# Mutating a nanobody against Immunity protein 50

Target, Immunity protein 50 from Bacillota: MLESIKQLLKNNPLSDVYLAGSIDIEDGIADFCPDMRFLYFELGEKLIEFESINQYSKLSLKIVDSVRYQFEFDEDMLPGKSSVRHIILTDSMSATNGVKNINFYNLEEQESQLICDGLQIRLVNGQELFLDPSFYFGINIGGLEQKKFWVENLTNDSVPNETFIEIVHE

Starting nanobody, numbered sequentially along the chain: QVQLVESGGGLVQAGGSLRLSCAASRSIFRYAPIGWYRQAPGKQRELVADIATSRGTRYADSVKGRFTIARDNAKNTAYLQMNSLKPEDTAVYYCNALNFLNGSKQLWGQGTQVTVSS

Predicted starting complex, target first:
Amino acid sequence: MLESIKQLLKNNPLSDVYLAGSIDIEDGIADFCPDMRFLYFELGEKLIEFESINQYSKLSLKIVDSVRYQFEFDEDMLPGKSSVRHIILTDSMSATNGVKNINFYNLEEQESQLICDGLQIRLVNGQELFLDPSFYFGINIGGLEQKKFWVENLTNDSVPNETFIEIVHE
Amino acid sequence: QVQLVESGGGLVQAGGSLRLSCAASRSIFRYAPIGWYRQAPGKQRELVADIATSRGTRYADSVKGRFTIARDNAKNTAYLQMNSLKPEDTAVYYCNALNFLNGSKQLWGQGTQVTVSS
């Protein structure tokens, strides 16, 4: 499972980032309501799905074929996705958004390598991303400042365990 | 520049109603849960209600059934409808947002005074 993530990242740059949600139509006006518990990284023909789990405390990773709509809709709502690449990625060229490495942060022993308390992703272009699943209502994604904030809010002098994964590109 | 603007506070008789508004920029509002907090003199700031981008809500026990939070994403505005107001609801009410795509800190408005007279 972790090896499949590594191979996907080795072979593909990060080409897009999606939110999943619902489209609420009232009085002819469409309103996209993202569910921030889910975040999708597009990598070639696959996605990495990030999910906030365990009552907004952990981050889960899965390889999926498409955005999944894992929430109930009222009859007047439609599923939708929105690209947020222009907000998340500083470089518009996909080739420079290859993943250089990932660092999994765990405050305690996990049963799965694809569950963590925080996730750092470094791109080959020098951009850093940090995914923080600890906020009520979803996943916060930011840069080095978000990682610093996450570290500063760790309780009781906790020192996270780190699992570092280098992605070797050809 | 001002990022969150509260309005709608004022003086009201017990049993009355007020609606508070919180306006934000599109870039903040679209990806942020919005919350209302209140602080009475000499007390700590407390959560009143918050609402997710997906419109799930959470309420403090003291306001359940009387207050309703809603968001209008087209207007980048969240609302707190306050019904059956009591003197103990008297406080400064603050709007709060955290942008999940670019934020590391909660953003706060300047506050709006709500005073409920008996």

All structures and outcomes here were computed from predicted interfaces, not measured.

## P33V

P33V, in the nanobody's CDR1, improved the modelled interface. Both proline and valine rested against the target's F137, while the nanobody's F100 lost contact with target N140. Valine may suit the aromatic ring better or free the backbone, though the contacts did not explain the gain. This candidate became the incumbent.

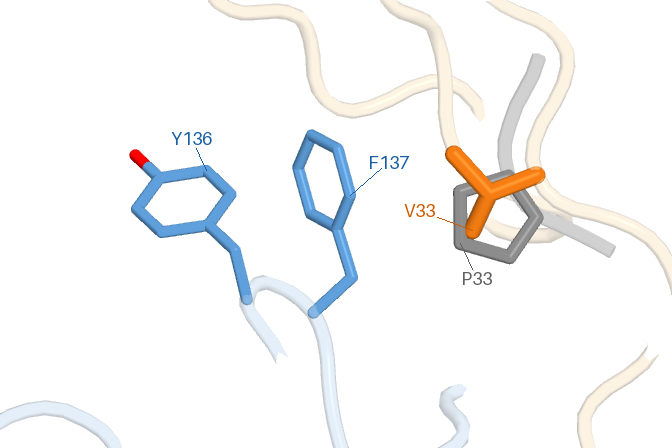
P33V beside target Y136 and F137, with the old side chain gray, the new one orange and target residues blue. Only one of the repeated predictions is pictured each time, with dashes for its possible hydrogen bonds; the discussion ignores those that don't recur across predictions.

## D50F/S54E/G56D

With D50F/S54E/G56D in CDR2, predicted affinity fell sharply, and no reliable binding pose emerged. D50 had lain against target F137, G56 had grazed it, and S54 had made a backbone hydrogen bond with target P34. Crowding, or new negative charge near the target's D24, D31 and D35, could have been responsible.

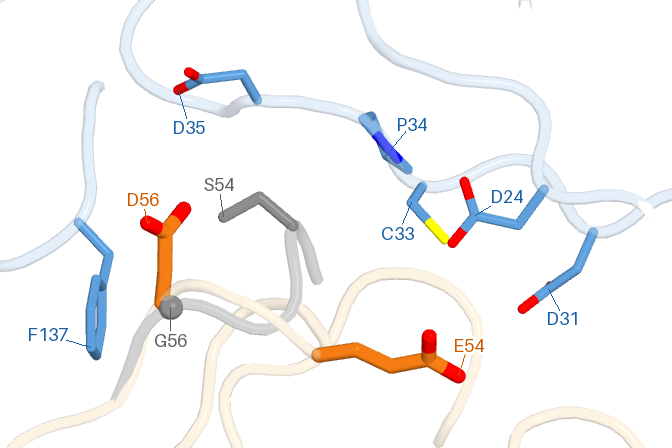
S54E and G56D laid onto the earlier pose, with target D24, D31, P34, D35 and F137.

## D50S

D50S left the modelled interface about as good as before. Serine only brushed target F137, where aspartate had packed against it, suggesting that neither this contact nor the charge contributed much. The incumbent stayed.

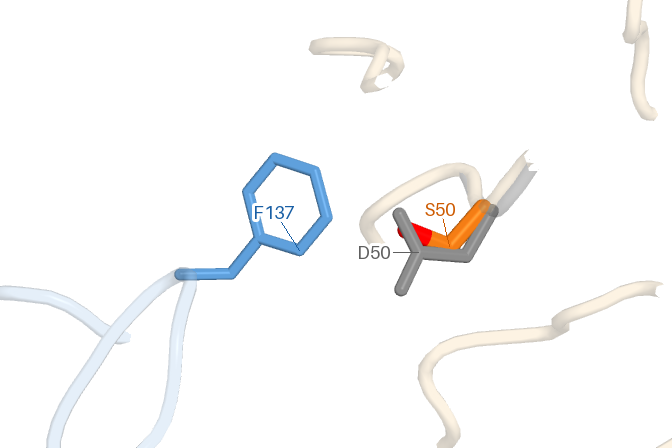
D50S beside target F137.

## R58V

The CDR2 mutation R58V was expected to hurt. Valine kept arginine's contact with target Y136 and added F137, but the nanobody's CDR3 lost packing on target M36 and F149 and a hydrogen bond to N140. The shorter side chain may have shifted how the whole nanobody sat.

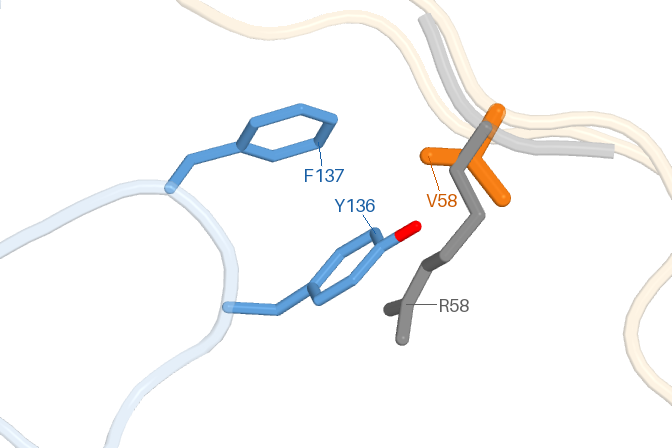
R58V with target Y136 and F137.

## L101P

The modelled interface deteriorated severely with L101P, in CDR3, leaving no trustworthy pose. Leucine had covered a hydrophobic patch formed by the target's L19, M36, V84, I87 and I88. Proline has less reach and constrains the backbone, so it probably disturbed both the packing and the loop.

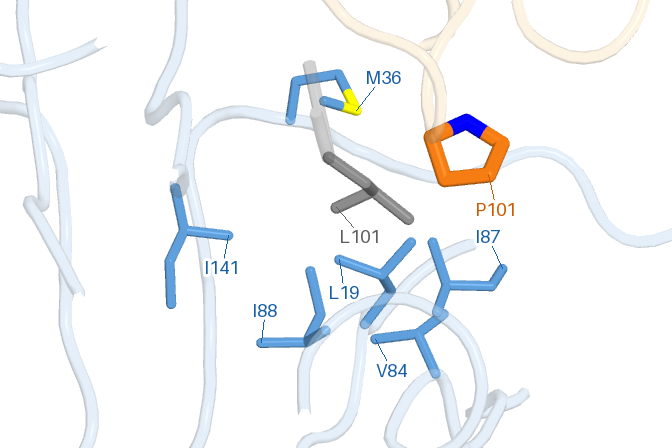
L101P among target L19, M36, V84, I87, I88 and I141.

## R58Y/F100I/L101Y

R58Y/F100I/L101Y brought a steep fall in predicted affinity, and the complex could not be placed with confidence. Besides altering the contact with target Y136, it replaced both L101 and F100, which had packed on target M36, F135 and F137 through I139. Tyrosine may have been too bulky for leucine's site, but no mutation could be blamed individually.

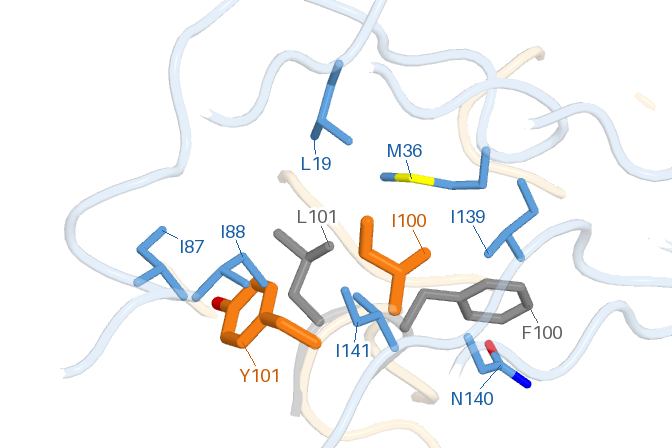
F100I and L101Y with target L19, M36, I87, I88 and I139 through I141.

## F100G

On its own, F100G was expected to hurt greatly. Glycine kept the backbone hydrogen bond with target I141 but lost all the ring's packing against M36, F135 and F137 through I139. The neighbouring nanobody G103 also lost its backbone bond to I141. Backbone pairing apparently could not replace a side chain filling this hydrophobic site.

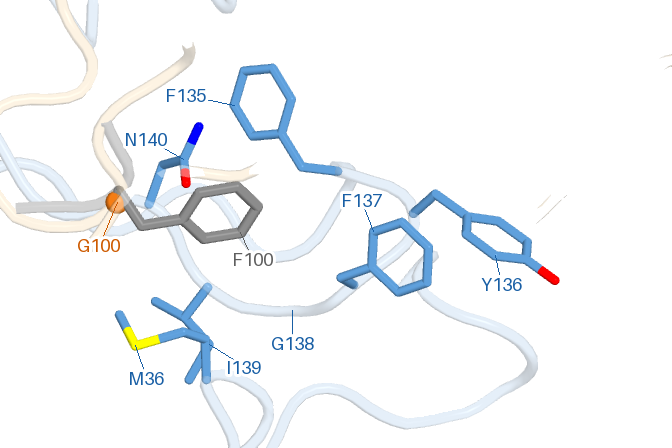
F100G with target M36 and F135 through N140.

## R58M/L98V/S104G

Predicted affinity dropped far below the incumbent's with R58M/L98V/S104G. M58 still met target Y136, and V98 still met F135. Glycine kept serine's backbone bond to target Q146 but lost its side-chain bond and its packing on F135 and F149. As with R58V, the nanobody's L101 left target M36 and its G103 stopped bonding to N140, hinting that losing the arginine contributed.

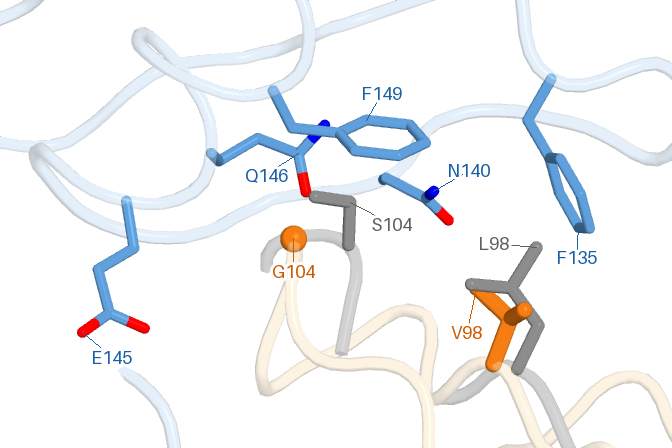
S104G and L98V with target F135, N140, E145, Q146 and F149.

## Y31W/S54Q/F100W

Y31W/S54Q/F100W made little difference to predicted affinity and was not kept. W31 retained tyrosine's contacts with target L19, V84 and I87 and added F32. W100 stayed on target M36 and F135 but traded F137 through I139 for L19 and P34. Q54 touched target M36, while nanobody positions 53 and 54 lost their hydrogen bonds to P34. Gains and losses may have cancelled.

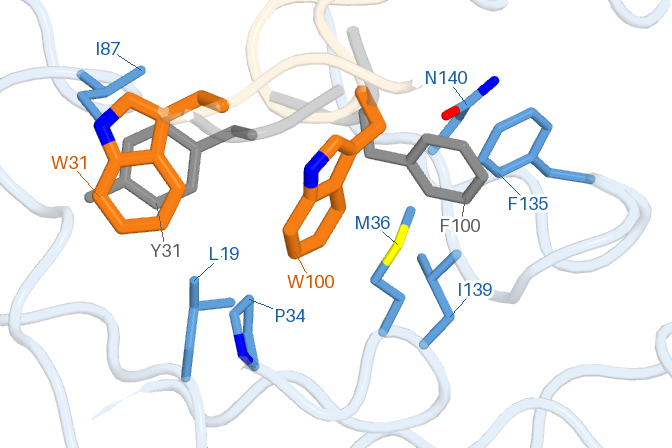
F100W and Y31W with target L19, P34, M36, I87, F135, I139 and N140.

## T53R/F100I/S104T

For T53R/F100I/S104T, the modelled interface deteriorated markedly. R53 formed a salt bridge with target D31, but the nanobody's R55 lost its own, and the hydrogen bonds to target P34 disappeared. I100 retained only target M36, losing even the backbone bond with I141, and T104 lacked serine's bonds to Q146. The new salt bridge seemingly could not offset such widespread losses.

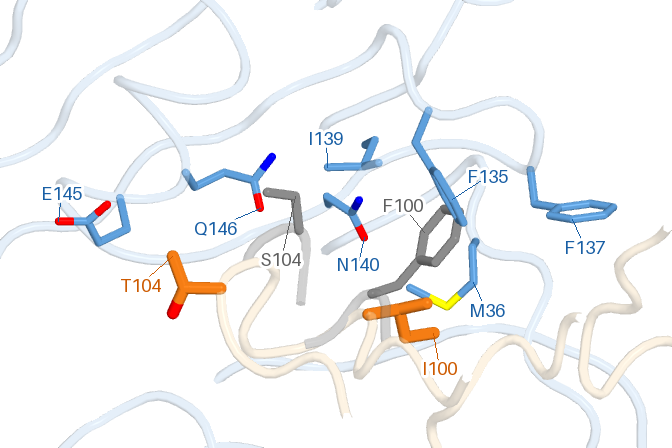
F100I and S104T with target M36, F135, F137, I139, N140, E145 and Q146.

## L98V/F100M/K105G

Predicted affinity rose with L98V/F100M/K105G. V98 kept leucine's contact with target F135, and position 105 had no stable contact before or after. M100 preserved most of the ring's packing and the backbone bond with target I141, exchanging F137 for N140. Elsewhere, CDR3 gained contact with target E145 but lost bonds to N140 and Q146.

Flexible methionine may fit this site well, and glycine may have relaxed the loop, though neither was tested alone. All three mutations entered the new incumbent.

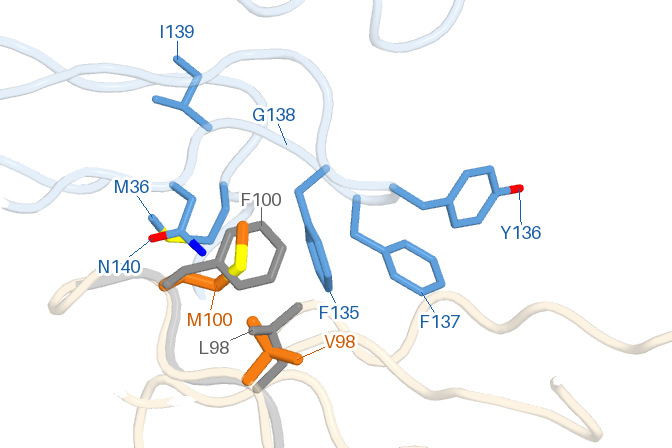
F100M and L98V with target M36 and F135 through N140.

## T53S/M100I/Q106E

T53S/M100I/Q106E was expected to hurt substantially. S53 still touched target P34 but lacked threonine's hydrogen bond, and I100 lost methionine's packing on target G138 and I139. Position 106 had no lasting contact either way. Isoleucine, branched close to the backbone, may fit poorly here, although it always came with other mutations.

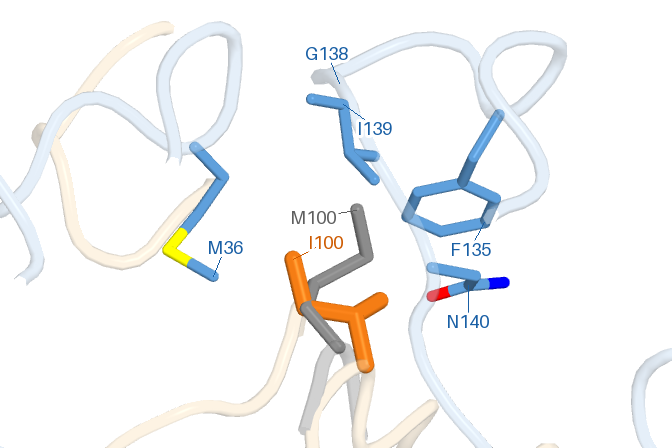
M100I with target M36, F135 and G138 through N140.

## Y31L

Y31L, in CDR1, lowered predicted affinity. Tyrosine had packed against target L19, V84 and I87, whereas leucine only skimmed L19, P34 and I87. Since tryptophan had preserved tyrosine's contacts, this position probably needs the reach and broad face of an aromatic ring.

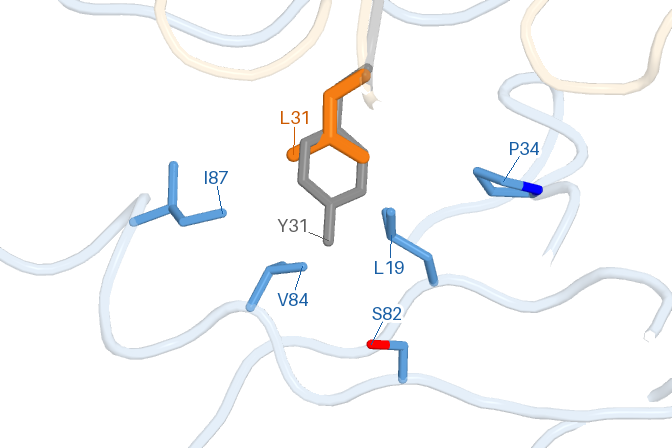
Y31L with target L19, P34, S82, V84 and I87.

## S104A

Predicted affinity held roughly steady with S104A. Serine had rested on target E145, and alanine lightly touched E145 and F149. The hydroxyl appeared dispensable in this incumbent, which remained in place.

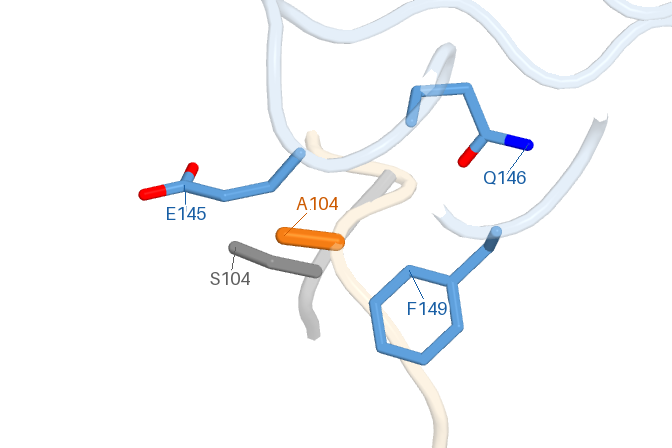
S104A with target E145, Q146 and F149.

## A52G/G56R/N102L

A52G/G56R/N102L neither improved nor worsened the modelled interface appreciably, and was set aside. G52 loosened alanine's contact with target F137. Where glycine had grazed F137, R56 hydrogen-bonded to target Y136 but approached the like-charged R37. L102 kept asparagine's backbone bond with target I141 and added packing on I88 and G142, while the nanobody's S104 left target E145. These effects may have balanced out.

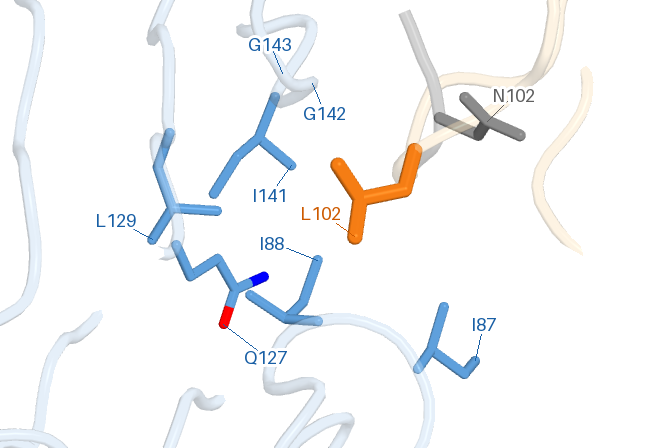
N102L with target I87, I88, Q127, L129 and I141 through G143.

## T57W

The modelled interface deteriorated with T57W, in CDR2. Tryptophan, like threonine, scarcely reached target F137. Nearby, the loop gained contacts with target C33 and M36, but the nanobody's R55 exchanged its salt bridges with target D24 and D31 for one with D74. The bulky ring may have displaced the loop from a better arrangement.

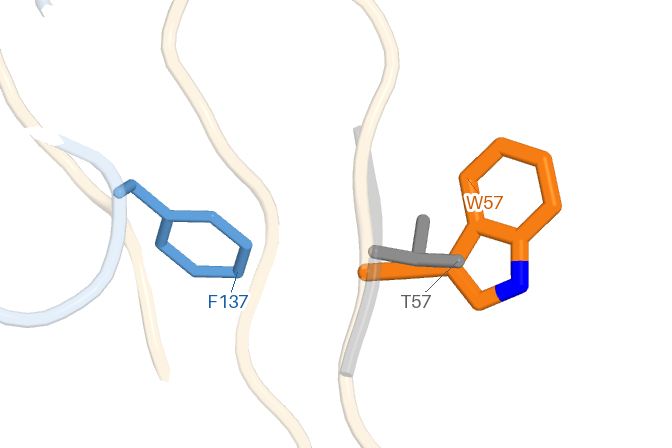
T57W beside target F137.

## A52G/G56R/S104A

A52G/G56R/S104A was expected neither to help nor to hurt, so the incumbent stood. G52 again had little contact with target F137, and A104 sat on E145 as serine had. R56 packed on target Y136 and bonded to its backbone, but repulsion from the nearby R37 may have offset that gain.

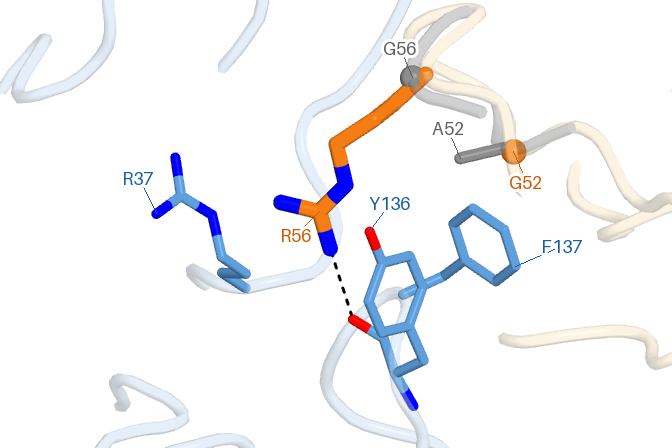
G56R and A52G with target R37, Y136 and F137.

## The final design

The best design carried P33V/L98V/F100M/K105G, with a confidently modelled interface and higher predicted affinity than the start.

Final nanobody: QVQLVESGGGLVQAGGSLRLSCAASRSIFRYAVIGWYRQAPGKQRELVADIATSRGTRYADSVKGRFTIARDNAKNTAYLQMNSLKPEDTAVYYCNAVNMLNGSGQLWGQGTQVTVSS

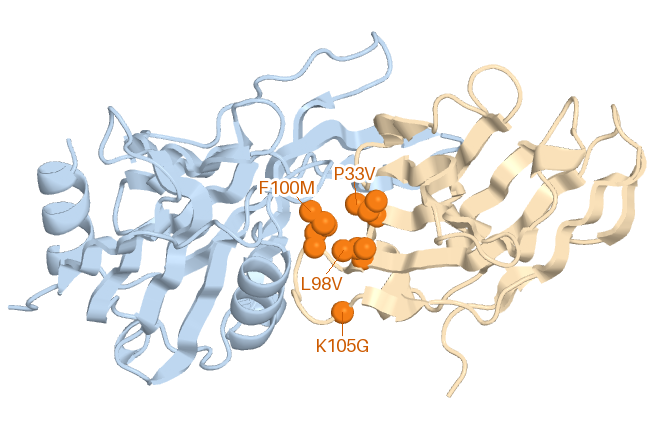
The final complex, with the target pale blue, the nanobody pale orange and side chains that differ from the start as orange spheres.

## What this target wants

The predictions favor a hydrophobic core built from nanobody positions 31, 100 and 101. An aromatic at 31 and leucine at 101 cover the target's patch around L19, V84 and I87. Position 100 needs a sizeable hydrophobic side chain against target M36 and F135: methionine appeared in the best design, and phenylalanine and tryptophan also seemed to fit. The backbone at 100 and 102 pairs with target I141, and valines at 33 and 98 meet the target's F135/F137 surface.

In CDR2, the models favor keeping T53 and S54 bonded to target P34, R55 paired with target D24 and D31, and R58 against target Y136. Positions 50 and 104 each tolerated another small residue.

The predictions argue against glycine at 100, proline at 101, leucine at 31, valine at 58 and tryptophan at 57. Isoleucine at 100 and added acidic residues in CDR2 are also suspect, though they appeared only alongside other mutations.